# Designing a nanobody against a Nif11 domain-containing protein

The target is a Nif11 domain-containing protein from Synechococcales, possibly a single domain of it: MDNHSQGNEDNLLIDRIHALSMALRSSPNLASMVRSSTNPQQIVDIAQSLNIEISIQLLRKFSSQLSAPYWPWENQNSEMRRKFFED

The starting nanobody, numbered sequentially along its chain, is: QVKLEESGGGLVQAGRSLRLSCAASEHLSSLVTLGWFRQAPGKERESVAVIIVDNGQTSYADSVKGRFTISRDNAKKTLYLQMNSLKPEDTAVYYCAALSLSSGGALSWGQGTQVTVSS

Here is the predicted structure of the unmutated complex.
């Protein structure tokens, strides 16, 4: 497996997470919806409304780096983050 | 759940203009995002234009920048898409979509309106 190819895909995908984060900082209503989310599909759907295509797998993968107050897993709480993504 | 109804589609020659409308069942200011999507036959639905309601920011797909303008009339509860300099590749079913605070993240969709651009 080519580490450079995987790293490039991750960078492109993390750009989508960063775009979502920027929108959340500029919109209290979007931030409130994300904060109130009870499952990851709700966040994926919110992103879709902004033309930001992410997956649950992508969101889970980078969730430990998403520490802003509007993420529903209460920044740095690994147990809440794990539960949020639990099937 | 907000109900959305598109209108204004049709057959139009390349280079011409068309204006789409989307009537909403509630005030647009109570919604979170408003947008237009399109789906050509055999292709996945793609975003065309979006407004973030509480700050007014808009964004467009690269393929339509400079040609399409999203706008709204709050008094009429109506979202618009002005489509100028139409090209055959703009041929698609166009959908209005909205996100509301009560939807849990799910977009509400209209039924779609067909736009066909002939050369």
């Amino acid at each position: 497996m080519d580490n450079h190819s995987q790293g490039n895909e991750d960078n492109l995908l993390i750009d989508r997470i960063h775009a979502l984060s920027m929108a959340l900082r500029s919109s209290p209503n979007l931030a409130s919806m994300v904060r109130s989310s009870t499952n990851p599909q709700q966040i994926v759907d919110i992103a879709q409304s902004l033309n930001i295509e992410i997956s649950i797998q992508l969101l889970r993968k980078f969730s430990s780096q998403l520490s802003a107050p509007y993420w529903p897993w209460e920044n740095q709480n690994s147990e809440m983050r794990r539960k949020f993504f639990e099937d | 759940q907000v109900k959305l109804e598109e209108s204004g589609g049709g057959l139009v020659q390349a280079g011409r203009s068309l204006r789409l409308s989307c009537a909403a069942s509630e005030h647009l200011s109570s919604l979170v995002t408003l947008g237009w999507f399109r789906q050509a036959p055999g292709k996945e639905r793609e975003s065309v234009a979006v407004i973030i309601v509480d700050n007014g920011q808009t964004s467009y797909a690269d393929s339509v920048k400079g040609r399409f303008t999203i706008s709204r009339d709050n008094a009429k509860k109506t979202l618009y898409l002005q489509m100028n300099s139409l090209k055959p590749e703009d041929t698609a079913v166009y959908y209005c979509a909205a996100l509301s605070l009560s939807s849990g993240g799910a977009l509400s969709w209209g039924q779609g309106t067909q736009v066909t651009v002939s050369s």

All structures here, and all verdicts on whether binding rises, falls or holds, are computed rather than measured.

1. With T33->I in CDR1 and L107->R in CDR3, predicted binding falls, so the starting nanobody remains the template, the best design so far. Isoleucine packs against target L30, S49 and L50 but cannot make threonine's hydrogen bond to S49. Arginine hydrogen-bonds to that serine where leucine packed against it, and binder I52 loses touch with target L30. The added packing may not repay these losses.

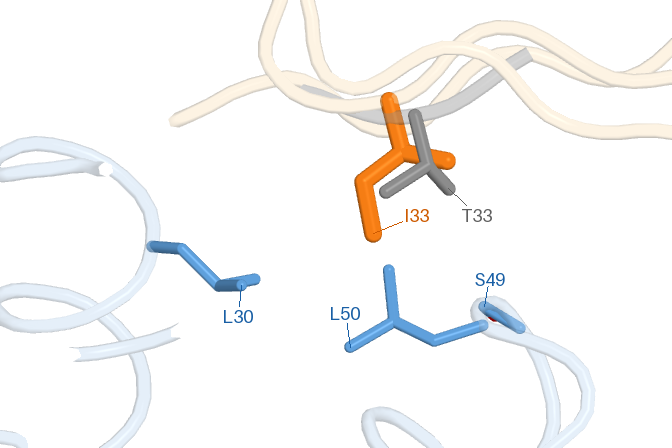
T33->I beside target L30, S49 and L50, with the old side chain gray, the new one orange and target residues blue. Throughout, dashed lines are the polar contacts of just the one model drawn; the discussion ignores those that don't recur across predictions.

2. When V50->G in CDR2 and G105->M in CDR3 enter the template, predicted binding is greatly weakened, and no reliable bound arrangement emerges. Glycine removes the side chain that rested on target L50. Methionine adds bulk where the binder only grazed target M33, Q42, D45 and I46. A cavity, crowding or both could be responsible.

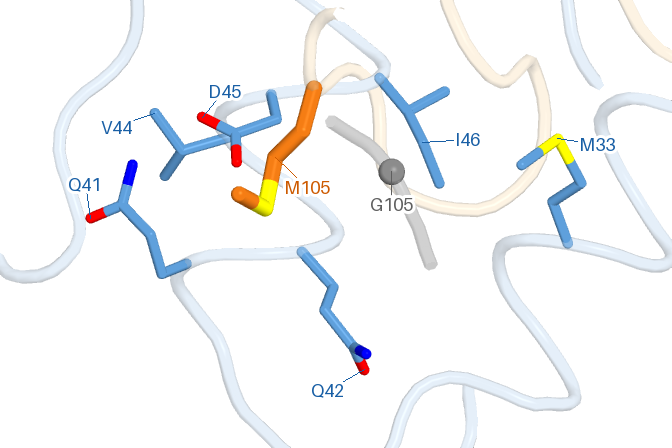
G105->M overlaid on the template's pose, near target M33, Q42, D45 and I46.

3. In this binder, D54->S in CDR2 and L99->V in CDR3 sharply reduce expected binding, leaving its placement uncertain. In the template, D54 hydrogen-bonds to target S27 and the backbone of N29, while L99 packs on target M33, I46 and S49. Both replacements are shorter and may fail to reach these partners.

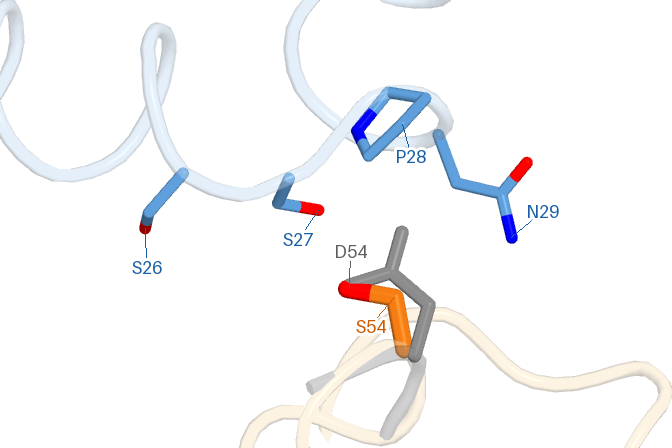
D54->S overlaid on the template's pose, near target S26, S27, P28 and N29.

4. Once V32->I in CDR1 and L101->F in CDR3 are made, the modelled interaction is about as strong as before. Isoleucine covers target N29, L30 and M33 just as valine did. Phenylalanine keeps leucine's contacts with target N29 and M33 and adds S32, while binder D54 gains packing on N29. This patch seems to accept larger hydrophobic groups without rewarding them, and neither swap is kept.

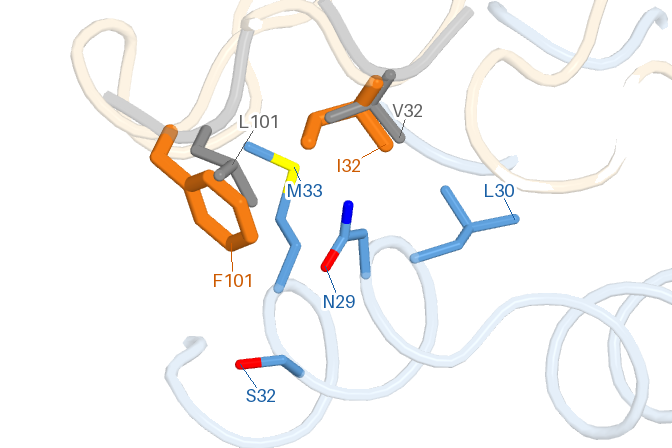
V32->I and L101->F with target N29, L30, S32 and M33.

5. The CDR2 swaps I52->V and N55->H greatly reduce predicted affinity, and the complex cannot be modelled with confidence. Binder I52 lay against target L30 and L50, which the shorter valine may cover less well. Binder N55 hydrogen-bonded to target S26, including its backbone, and a histidine ring may not reproduce that geometry.

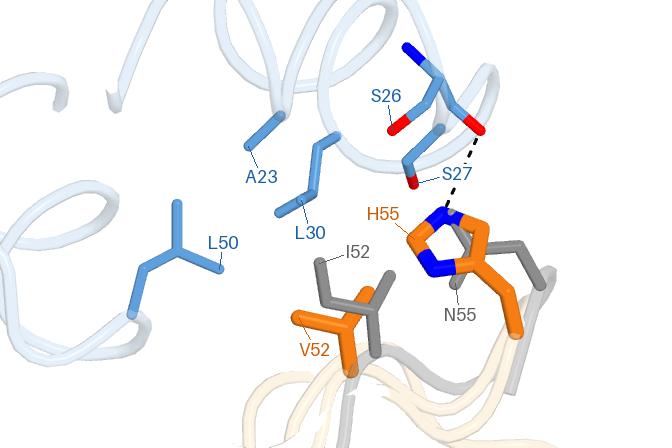
N55->H and I52->V with target A23, S26, S27, L30 and L50.

6. With N55->H and L99->S in place, predicted binding falls steeply, again without a trustworthy pose. The bonds to target S26 are once more at risk, and a small polar serine is a poor substitute for leucine against hydrophobic target M33 and I46. Histidine is common to this design and the last, which casts suspicion on it without isolating its effect.

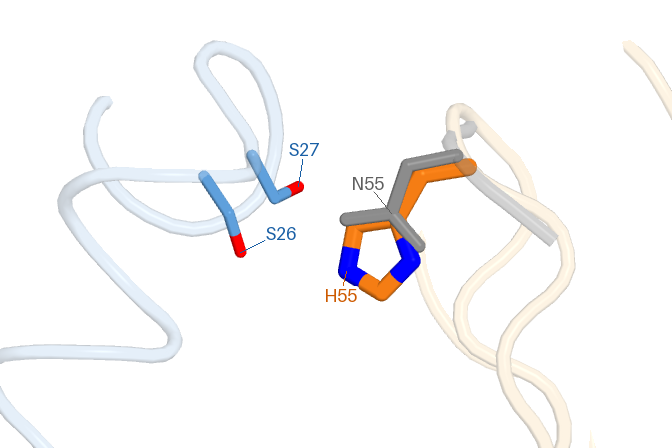
N55->H beside target S26 and S27.

7. When L34->I in CDR1 and L99->Y in CDR3 are introduced, predicted binding improves, and this design becomes the template. Binder position 34 makes no steady target contact with either side chain. Tyrosine keeps leucine's packing on target M33 and I46 but gives up S49. Binder framework residues F37 and S47 now pack on that serine, and S47 hydrogen-bonds to its backbone. Meanwhile, binder T33, S47 and I52 lose packing on target S49, N51 and L30, respectively. The nanobody may be settling into a better seat, though the gain cannot be assigned to either swap alone.

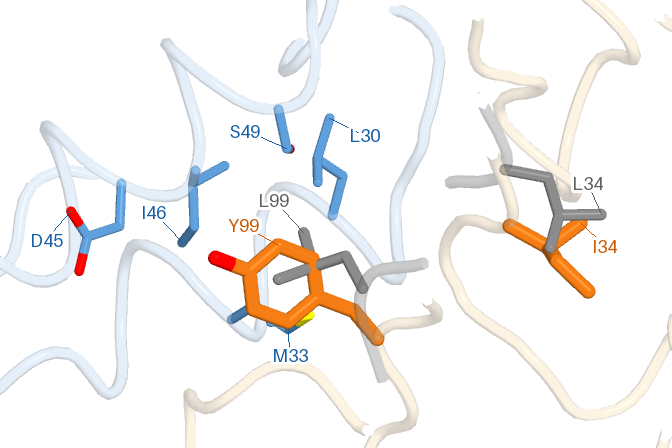
L99->Y and L34->I with target L30, M33, D45, I46 and S49.

8. In the new template, D54->E in CDR2 and S100->N in CDR3 strongly reduce expected binding. Glutamate keeps aspartate's hydrogen bonds to target S27 and the N29 backbone, and adds packing on P28 and N29. Binder S100 only brushed target M33, and asparagine has no steady partner. The contacts do not explain the drop, although the longer acid or an altered CDR3 shape might introduce strain.

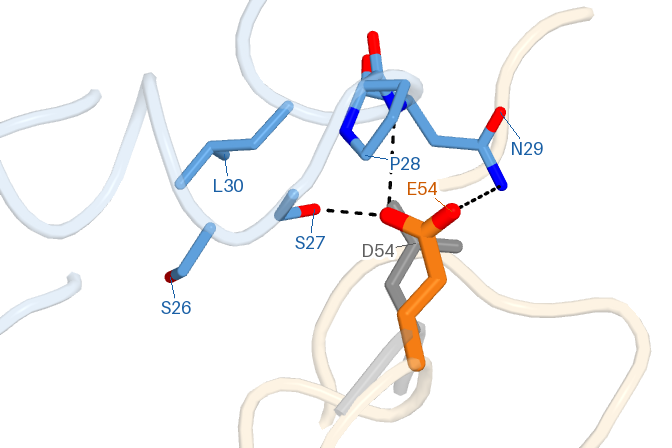
D54->E beside target S26, S27, P28, N29 and L30.

9. Once Y99->W and G104->H are made in CDR3, the modelled interaction is severely undermined. Tryptophan retains target M33 and I46 and also reaches D45 and S49. Histidine makes no steady contact where glycine skimmed target Q42. Broader contact is evidently no guarantee of a better design: the larger ring may fit awkwardly, or the loop may need glycine's flexibility.

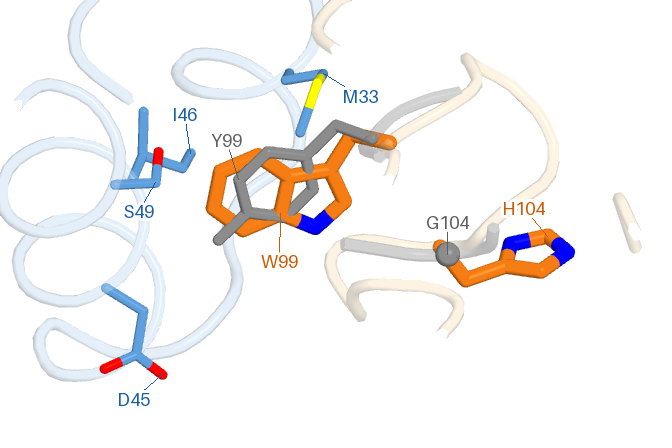
Y99->W and G104->H with target M33, D45, I46 and S49.

10. The CDR3 swaps S100->P and L107->R enhance predicted affinity, and both pass into the template. Binder L107 no longer had a steady partner, whereas arginine forms a salt bridge with target D45 and hydrogen-bonds to Q48 and S49. Binder F37 also gains packing on Q48. Proline gives up serine's faint touch on target M33 but may stiffen the loop. The same arginine formed no salt bridge in design 1, so its value probably depends on how the surrounding residues position it.

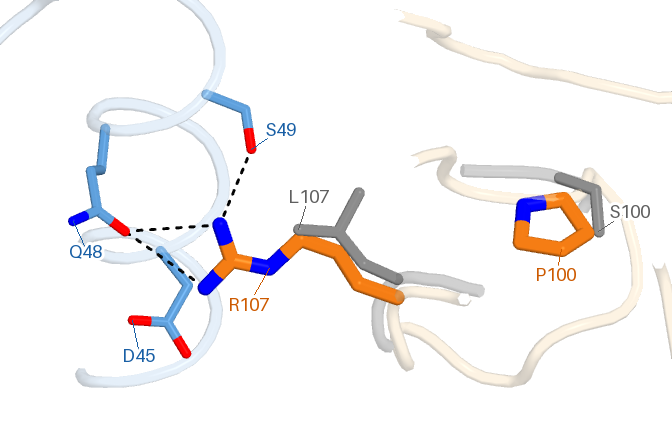
L107->R and S100->P with target D45, Q48 and S49.

11. With T33->I in CDR1 and S59->I in CDR2, predicted binding stays level, and the template is unchanged. I33 packs on target L30 and L50, which threonine only grazed. I59 also packs on L50, but forfeits serine's hydrogen bonds to the L50 backbone and target N51. Binder S47 and Q57 lose hydrogen bonds to target N51 and S26, respectively, and binder F37 leaves target Q48. Hydrophobic gains and polar losses appear to cancel.

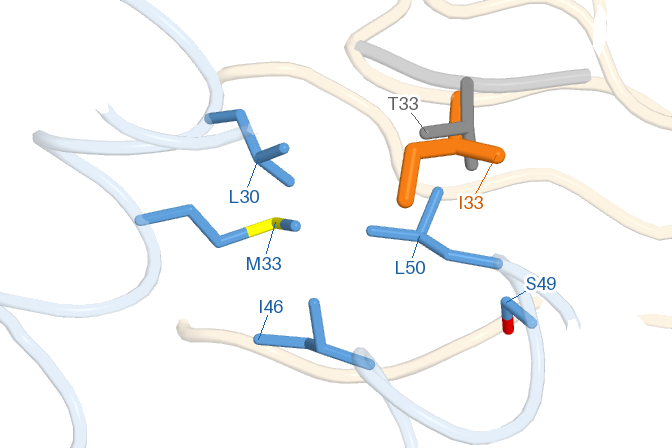
T33->I with target L30, M33, I46, S49 and L50.

12. When D54->G in CDR2 and Y99->D in CDR3 are introduced, predicted binding is drastically weakened, with no dependable model of the complex. Glycine has no side chain to bond with target S27 and N29. Aspartate replaces the ring lying on target M33 and I46 with a negative charge, which is costly to bury and might be repelled by target D45.

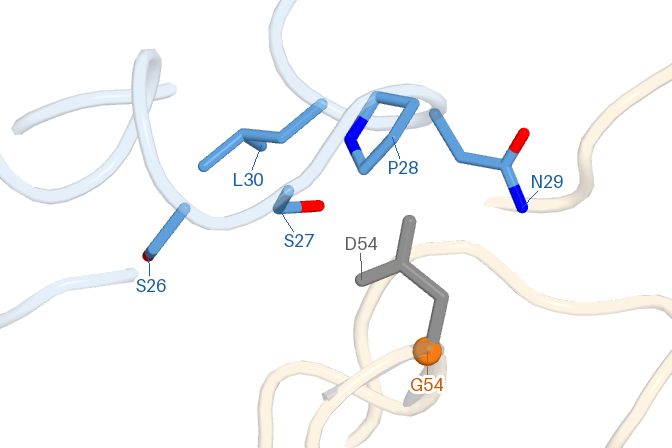
D54->G overlaid on the template's pose, near target S26, S27, P28, N29 and L30.

13. In this binder, D54->T in CDR2 and G105->N in CDR3 greatly reduce expected binding and leave the pose unresolved. Threonine can hydrogen-bond, but lacks the charge and reach that aspartate brings to target S27 and N29. Asparagine may also crowd the spot where glycine lightly touched target M33.

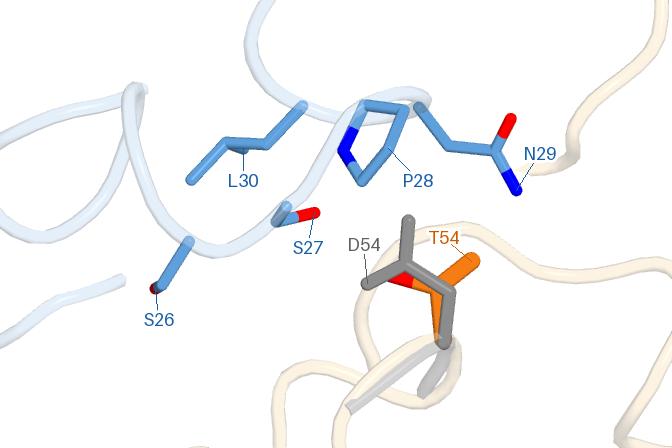
D54->T overlaid on the template's pose, near target S27, P28 and N29.

14. Once I52->V and D54->A are made in CDR2, the predicted interaction is badly undermined, and no convincing pose is found. Valine shortens the side chain resting on target L50, while alanine cannot make aspartate's hydrogen bonds to target S27 and N29. Together they may loosen this loop's hydrophobic and polar holds at once.

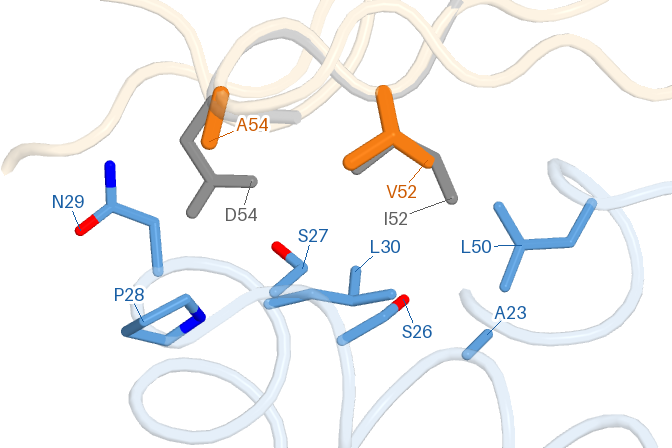
D54->A and I52->V overlaid on the template's pose, near target S27, N29, L30 and L50.

15. The swaps T33->V in CDR1 and D54->V in CDR2 sharply reduce predicted affinity, and the binder's position becomes uncertain. The first conserves the shape of a residue only glancing off target L30 and L50. The second puts a nonpolar group against target S27 and the N29 backbone. That looks the likelier cause, since it could leave their polar groups without a partner.

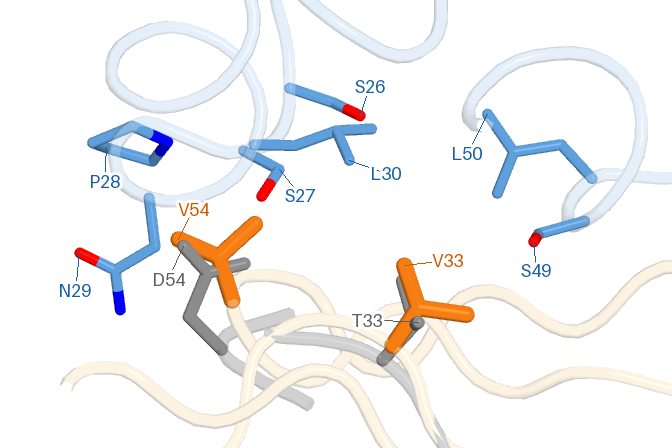
D54->V and T33->V overlaid on the template's pose, near target S27, N29, L30, S49 and L50.

16. With T33->S in CDR1 and Y99->L in CDR3, predicted binding falls a long way. Serine skims target S49 and L50, where threonine skimmed L30 and L50, and leucine packs on target M33 and I46 as tyrosine did. The losses lie elsewhere: binder R107 loses its salt bridge to target D45, and binder F37 and S47 stop packing on target Q48 and S49, respectively. Tyrosine may help seat these residues, though the swap at 33 could contribute.

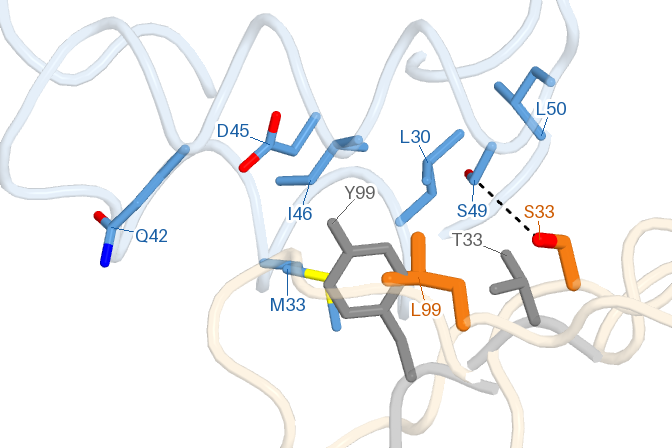
Y99->L and T33->S with target L30, M33, D45, I46, S49 and L50.

17. When I34->M in CDR1 and G105->S in CDR3 enter the template, predicted binding is much weaker. Binder position 34 still has no steady target contact. Serine goes beyond glycine's light touch on target M33, hydrogen-bonding to target S37 and packing on Q42. However, binder R107 loses its salt bridge to target D45, and binder F37 leaves target Q48. The new contacts may come at the price of displacing more useful ones.

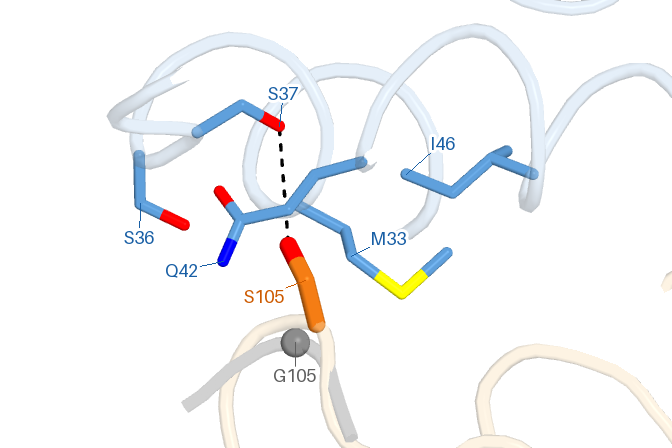
G105->S with target M33, S36, S37, Q42 and I46.

18. In this binder, D54->S in CDR2 and L101->I in CDR3 strongly reduce expected binding and yield no credible pose. As in design 3, serine may be too short to maintain aspartate's bonds to target S27 and N29. Isoleucine branches nearer the backbone than leucine and could disturb the packing at 101 against target N29.

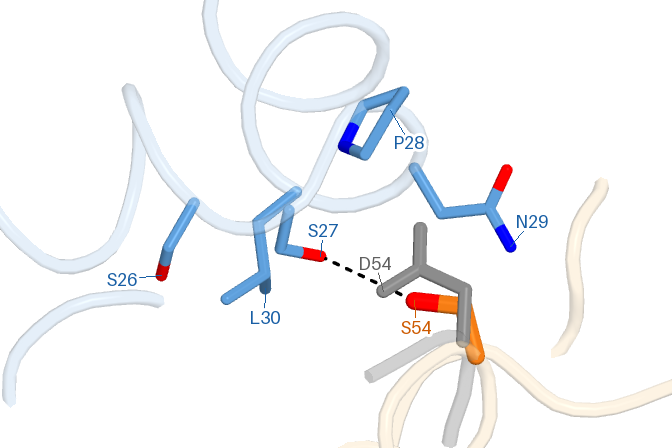
D54->S overlaid on the template's pose, near target S26, S27, P28, N29 and L30.

The best overall is design 10, which carries L34->I, L99->Y, S100->P and L107->R. It is predicted to bind far better than the starting nanobody, and its interface is modelled with confidence.

Its sequence is: QVKLEESGGGLVQAGRSLRLSCAASEHLSSLVTIGWFRQAPGKERESVAVIIVDNGQTSYADSVKGRFTISRDNAKKTLYLQMNSLKPEDTAVYYCAAYPLSSGGARSWGQGTQVTVSS

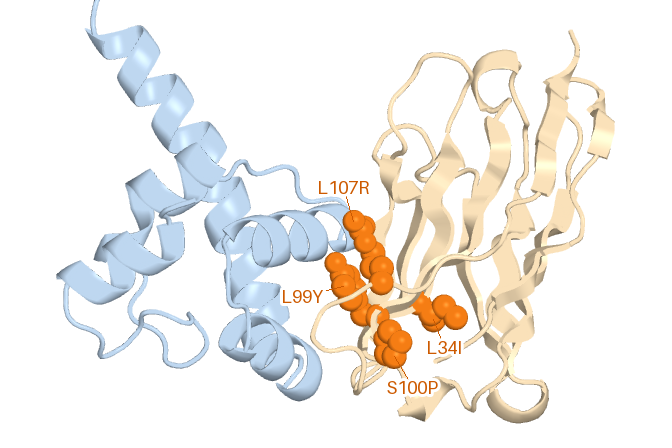
The whole final complex, with the target pale blue, the binder pale orange and side chains that differ from the start as orange spheres.

The predictions favor a binder with hydrophobic side chains on the target's helices and well-placed polar groups around them. Binder V32 covers target N29, L30 and M33, with L101 alongside on N29. Binder V50 and I52 rest on target L50, and Y99 lies on target M33 and I46. At 99, tyrosine is the preferred residue, as designs replacing it with tryptophan, leucine or aspartate all fare much worse.

On one side, the models favor aspartate at binder 54 for target S27 and the N29 backbone, with the amides of binder N55 and Q57 bonding to target S26. On the other, they favor arginine at 107 for target D45, Q48 and S49, in the company of I34 and P100. The framework matters too: binder F37 packs on target Q48 and S49, while binder S47 and the Y60 backbone join S59 of CDR2 in hydrogen-bonding to target N51.

The predictions argue against replacing binder D54, even with glutamate, putting histidine at 55, shrinking V50 or I52, or adding side chains at G104 and G105. Extra hydrophobic bulk at 32, 33, 59 and 101 brings no evident gain. Because every swap comes paired with another, these preferences are inferences, best supported where a pattern recurs, as it does at D54.